Researcher: I'd start with a tryptophan on the target, in a loop at the edge of the site. It is large, flat and aromatic, a surface a binder can cover. What is the target, and what is set against it?

Modeller: The target is a Peptidase C39-like domain-containing protein from an unclassified Paenibacillus, and the binder is an 88-residue minibinder. The structures are computed models, and every effect on binding given here is likewise a calculated estimate of the interface, not a laboratory measurement.

Researcher: These are the starting sequences.
Target: MACGPSTGAMIANYYKSKGYNIRGSSYYGSDAKLVNHLYSEMNSGMWGTTLTNFASGLFTHLRHNDSPTIWRGLAYSDSTAHFVEYKDAIYTDRPVTIRYDYFTNNPEDINYHFVVGMAYKAVNGSDYFGIKDPDGGPNNTSTNYYSWSSHSGDFAMHLTIPQY
Starting binder: MNLKNKPFDTNLNLEGKSLDELVDVMKEIVEKFQKEKSPKKKIRLGDDFELALNVAKEYYPDEIQSEEIKKKIAEYEKVLAKFFKKIQ

Modeller: The tryptophan is target W47. In the starting model, F84 and Q88 at the binder's C-terminal end lie against it. Binder strand 1 runs along target A75, and helix 2 carries charged residues toward target R99, D101 and D154.

Researcher: Take F8V and E50R together. Position 8 is in strand 1 and position 50 in helix 2. What happens?

Modeller: The double mutant is expected to be a weaker binder, so the starting design remains the best design so far. Binder F8 lies against target T52 and A75, while E50 touches target T50, T52 and N53 and hydrogen-bonds to N53. The variant's pose is too uncertain to read new contacts. One inference is that valine, being smaller than phenylalanine, covers less of the surface, but the trial can't separate the two mutations.

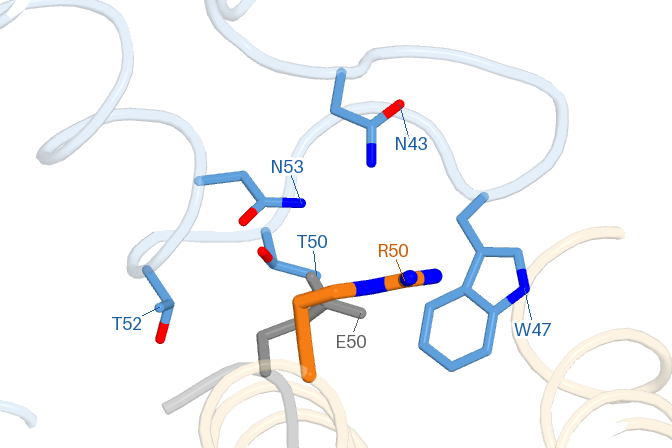
E50R in close-up, with the old side chain gray, the new one orange and target residues N43, W47, T50, T52 and N53 blue. These views use one predicted model apiece and draw its polar contacts as dashes; only those that persist from model to model count as bonds in the text.

Researcher: Now F49→I alone, also in helix 2.

Modeller: Predicted binding is essentially unchanged, and the mutation is not kept. Neither F49 nor I49 has a steady contact with the target, which probably explains the small effect. Elsewhere, binder P39 gains a contact with target Y102 and I87 loses one with I110.

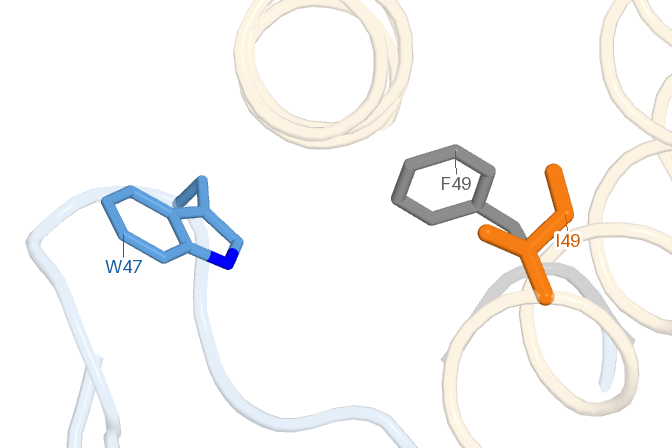
F49I in close-up, with target residue W47.

Researcher: P7I with E50A: one change in strand 1, one in helix 2.

Modeller: Predicted affinity increases, and both mutations are carried forward. E50 gives up its hydrogen bond to target N53, yet A50 still rests against T50 and T52, and neighbouring binder L51 now reaches T52. At position 7, proline's backbone hydrogen bond with target A75 gives way to a slight contact in this model. The contacts alone don't settle why the pair helps. Perhaps a small, uncharged alanine sits more easily beside the threonines, but the credit can't be divided.

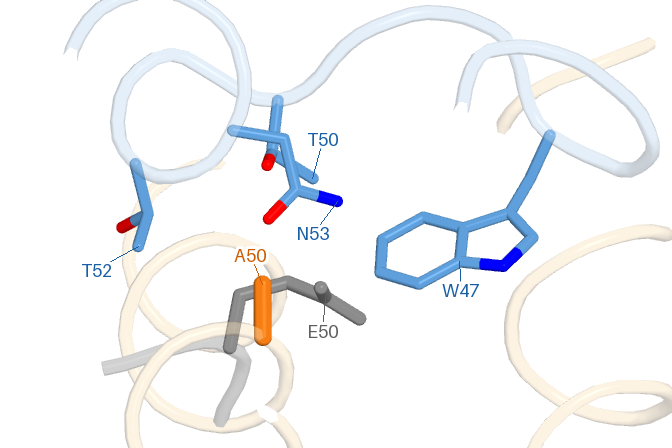
E50A in close-up, with target residues W47, T50, T52 and N53.

Researcher: On helix 3, what do A81M and K85R do?

Modeller: Very little: predicted binding stays about level, and the pair is dropped. A81 already touches target M46, and the longer M81 reaches W47 as well. K85 has only a light contact with M46; R85 spreads equally light contacts over G45, M46 and W47. The added reach seems to be worth little here.

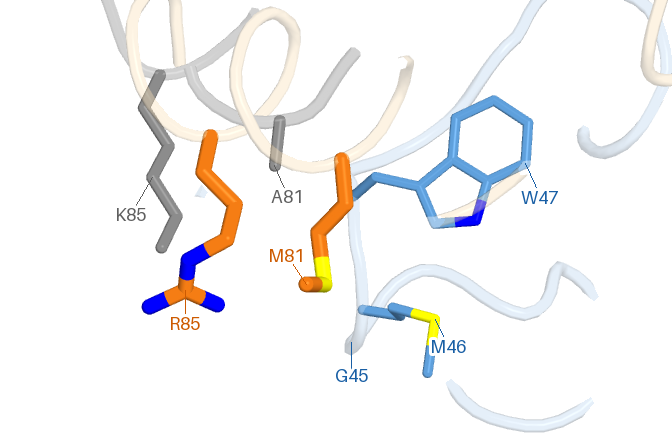
A81M and K85R in close-up, with target residues G45, M46 and W47.

Researcher: D47L and K85L next. Position 47 is in the middle of helix 2.

Modeller: This double mutant is expected to be a much weaker binder, and the best design so far stands. Binder D47 has a salt bridge with target R99, its side chain hydrogen-bonds to the backbone of target L51, and its own backbone hydrogen-bonds to T52. The variant has no reliable pose. Leucine has no charge to offer R99, which is a likely reason for the drop, though K85L changed too.

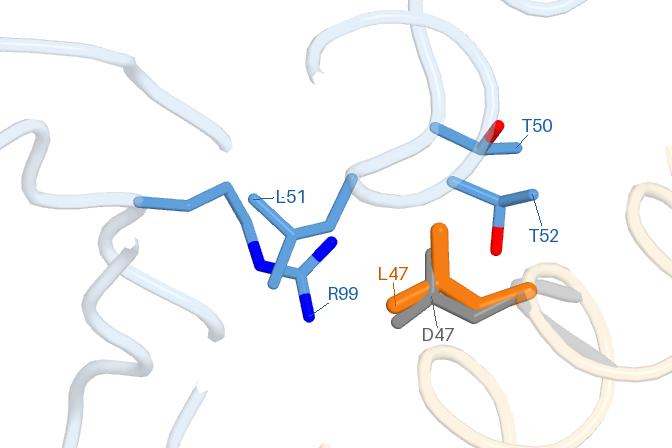
D47L laid onto the earlier design's pose, with target residues T50, L51, T52 and R99.

Researcher: And D47N with K85G? Asparagine is nearly the same size as aspartate, and still polar.

Modeller: Predicted affinity again decreases sharply, and neither mutation is kept. The pose is once more unreliable, so the new contacts can't be described. Asparagine can still hydrogen-bond but lacks the negative charge that pairs with target R99. That suggests the charge matters, not just the polarity. Both trials at position 47 also altered K85, so the inference is strong but not isolated.

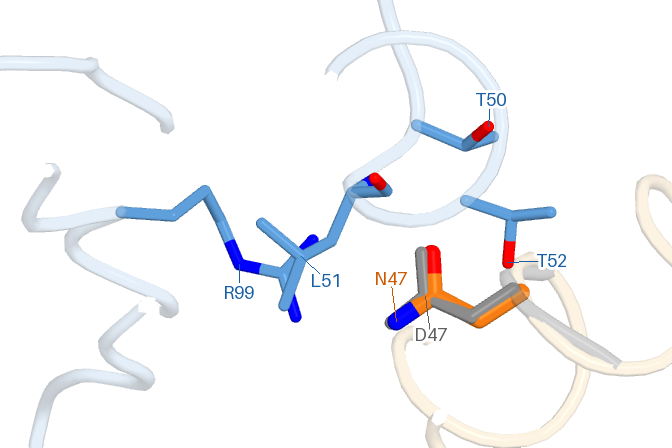
D47N laid onto the earlier design's pose, with target residues T50, L51, T52 and R99.

Researcher: What about another charged residue in helix 2: R44A, together with K85E?

Modeller: Predicted binding is about the same, and the best design so far does not change. R44 makes a salt bridge with target D78 and a side-chain hydrogen bond to the backbone of S77; A44 makes no steady contact. Binder K40 also loses its salt bridge with target D154, while E85 keeps only a slight contact with M46. The contacts would suggest a loss, and they don't explain its absence. Perhaps these charged pairs, if open to water, contribute little.

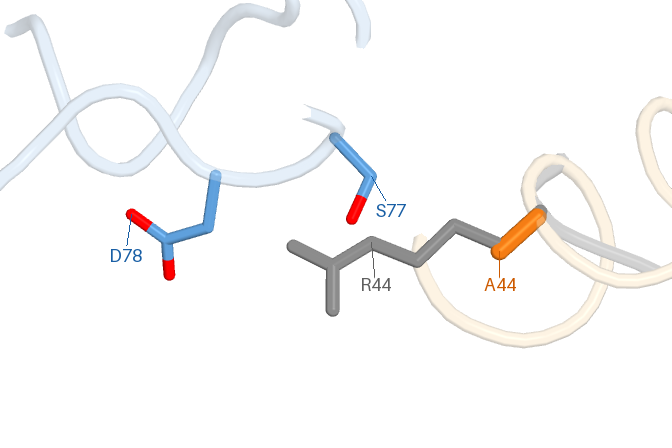
R44A in close-up, with target residues S77 and D78.

Researcher: Then L3Q, near the N-terminus, with L80M on helix 3.

Modeller: No real change is expected in binding, and the pair is not adopted. Position 3 has no steady contact before or after. L80 lies against target W47, and M80 does not. K85 picks up M46, while K40 loses D154 and both F84 and Q88 lose Y112. Why these losses cost so little is not clear from the contacts.

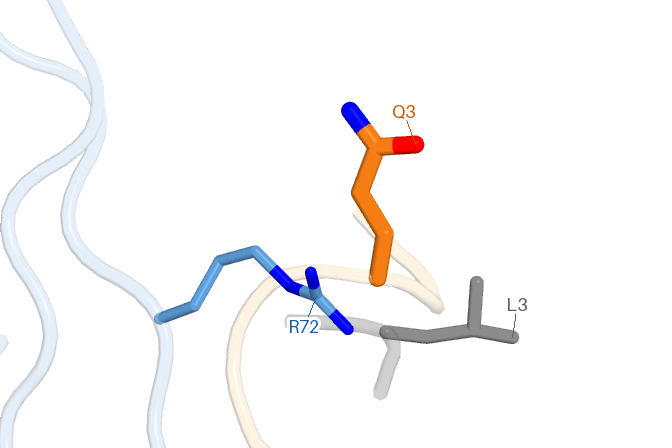
L3Q in close-up, with target residue R72.

Researcher: K4P and G46V: one in the N-terminal loop, one in helix 2 beside D47.

Modeller: Together they are expected to hurt binding badly, so both are left out. Yet some contacts grow: P4 meets target F59 where K4 only grazed R72, and V46 presses against W47 where G46 had light contacts with W47 and T50. Q88 loses its hydrogen bond to the backbone of W47. That one loss hardly accounts for so large a drop. Valine's extra bulk in place of glycine may crowd the helix against the target, but K4P could be responsible instead.

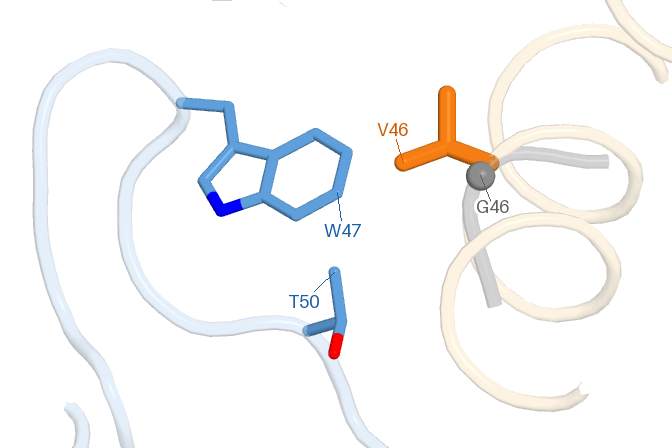
G46V in close-up, with target residues W47 and T50.

Researcher: Now K6F at the start of strand 1, with K32R in helix 1.

Modeller: The result is expected to be a stronger binder, and both mutations are carried forward. K6 has only a faint contact with target G73, whereas F6 covers A55, G73, A75 and H158. Nearby, M1 gains A55 and S56, and N5 forms a backbone hydrogen bond with G73. Position 32 has no steady target contact either way. The likely reason is that a large aromatic side chain covers surface that lysine left open, though the mutations were not tested apart.

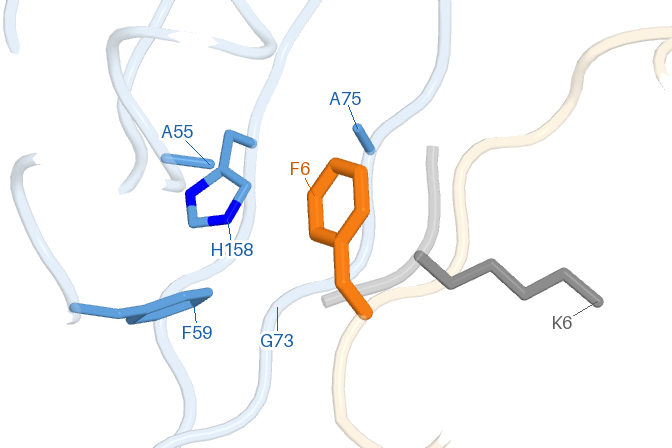
K6F in close-up, with target residues A55, F59, G73, A75 and H158.

Researcher: L80F by itself, on helix 3?

Modeller: Predicted binding is improved, and F80 joins the best design so far. Leucine and phenylalanine both rest against target W47, and Q88 loses a contact with G48. Since this is a single mutation, the gain belongs to it. An aromatic ring probably suits the broad face of the tryptophan better than leucine does.

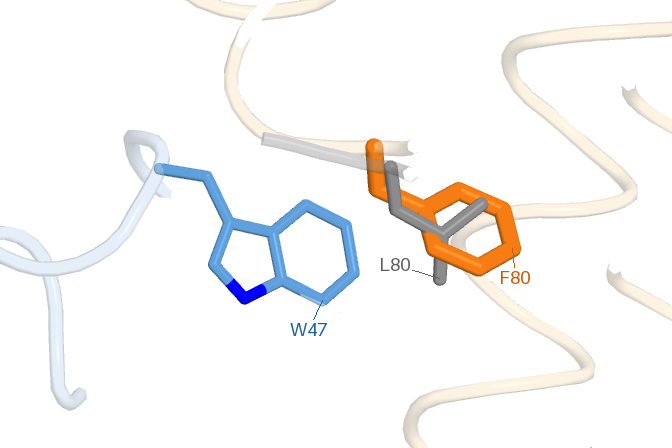
L80F in close-up, with target residue W47.

Researcher: I7V with E77R: a slightly smaller side chain in strand 1 and a reversed charge on helix 3.

Modeller: Predicted affinity falls steeply, and the pair is rejected. V7 keeps all of I7's contacts: backbone hydrogen bonds with target G73 and A75, and packing against L74. E77 lies against M46, but R77 has only weak contacts with N43 and W47. N54 gains T52. The lost M46 contact may contribute, but the contacts don't explain a fall of this size.

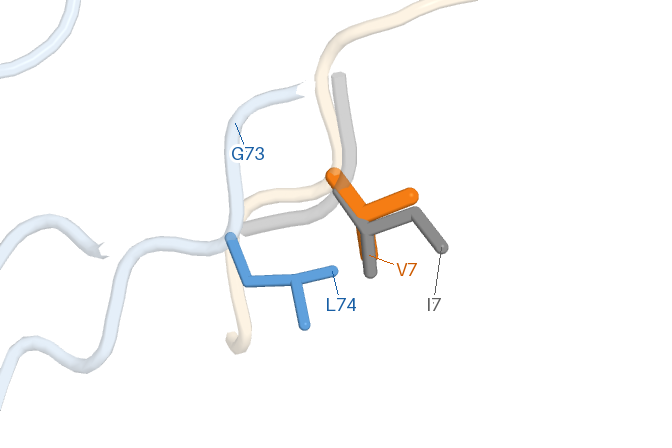
I7V in close-up, with target residues G73 and L74.

Researcher: D9Y and E77L. Position 9 is in the loop just after strand 1.

Modeller: This is expected to be a far weaker binder, and the best design so far is retained. D9 hydrogen-bonds through its side chain to target S77, including the backbone there. Y9 loses those bonds, though it keeps the backbone hydrogen bond with A75 and lies against L74 and Y76. L77 exchanges M46 for W47, and A81 picks up M46. Losing the aspartate's bonds to S77 is a plausible cause, but E77L came with it.

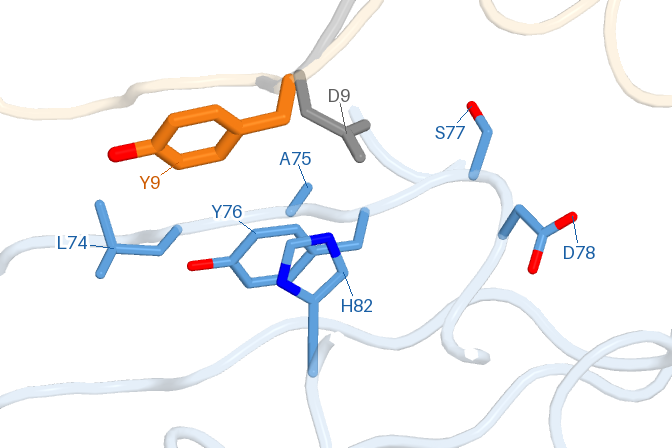
D9Y in close-up, with target residues L74, A75, Y76, S77, D78 and H82.

Researcher: F8Y alone adds just a hydroxyl in strand 1.

Modeller: Predicted binding is reduced, so F8 stays. F8 touches target L51, A75 and S77; Y8 keeps A75 and S77 but exchanges L51 for T52. Around it, F6 gains T52, the backbone of binder L51 hydrogen-bonds to T52, and A50 loses T52. The new hydroxyl has no recorded hydrogen bond to the target, so its polarity may be a cost without a return.

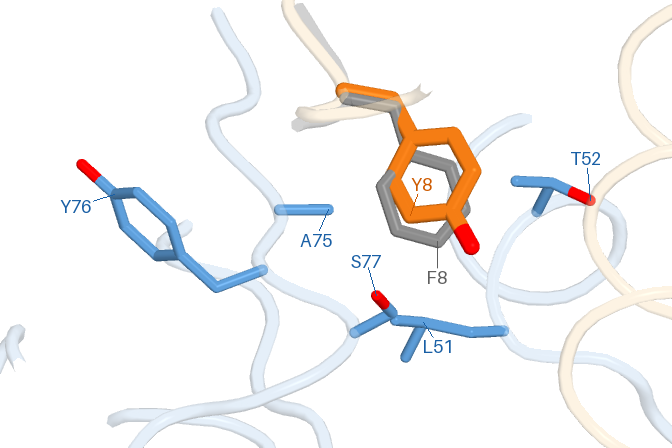
F8Y in close-up, with target residues L51, T52, A75, Y76 and S77.

Researcher: And D9F, with nothing else changed?

Modeller: Predicted affinity drops by a large margin, and D9 is kept. F9 holds the backbone bond with A75 and packs against L74 and Y76, but both side-chain hydrogen bonds to S77 are gone. R44 also loses its bond to the S77 backbone. Here the loss belongs to position 9 alone. The extra aromatic contact apparently can't replace the aspartate's polar bonds.

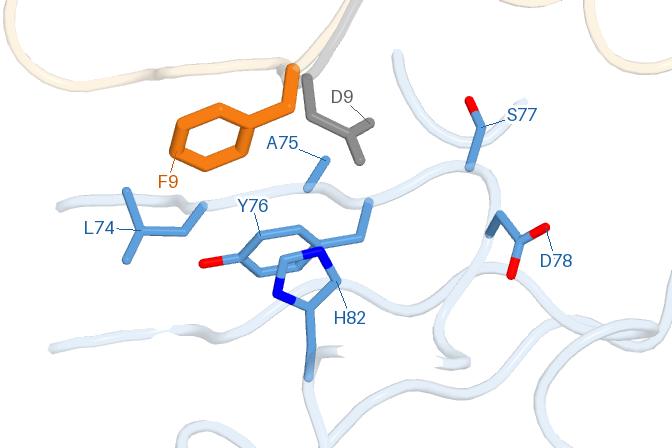
D9F in close-up, with target residues L74, A75, Y76, S77, D78 and H82.

Researcher: Which design finishes as the best?

Modeller: The one with P7I, E50A, K6F, K32R and L80F, which is predicted to bind far better than the starting design.
Final binder: MNLKNFIFDTNLNLEGKSLDELVDVMKEIVERFQKEKSPKKKIRLGDDFALALNVAKEYYPDEIQSEEIKKKIAEYEKVFAKFFKKIQ

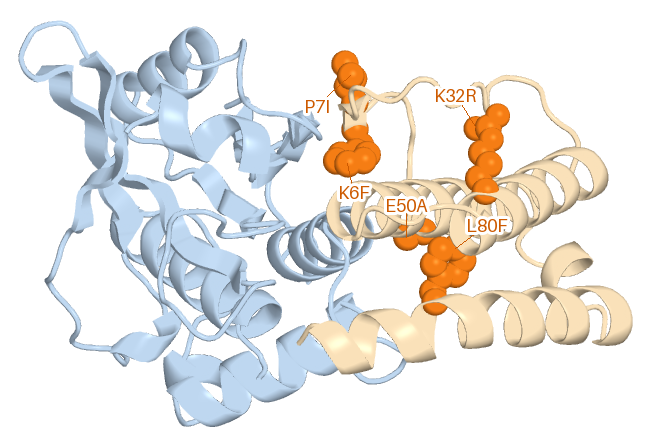
The whole final complex, with the target pale blue, the binder pale orange and the side chains that differ from the start shown as orange spheres.

Researcher: So what does this target want from a binder?

Modeller: The predictions favor a strand along target G73 to A75, with large, greasy side chains facing the site. Phenylalanine suits position 8, where tyrosine alone was worse, and probably position 6, where it replaced lysine. Position 9 needs its aspartate to bond with S77; swapping in an aromatic ring is costly.

Researcher: And the helices?

Modeller: Keep a negative charge at position 47 to face R99: both uncharged replacements fared very badly, though each came with a change at K85. Put an aromatic at position 80 against W47. Small and uncharged looks suitable at position 50, and glycine looks safer than valine at 46, but both lessons come from paired mutations. Keeping E77 also seems prudent, with the same doubt. R44 appears more replaceable than its contacts suggest. Above all, a new contact is no guarantee of a gain: several variants added some and were still predicted to bind worse.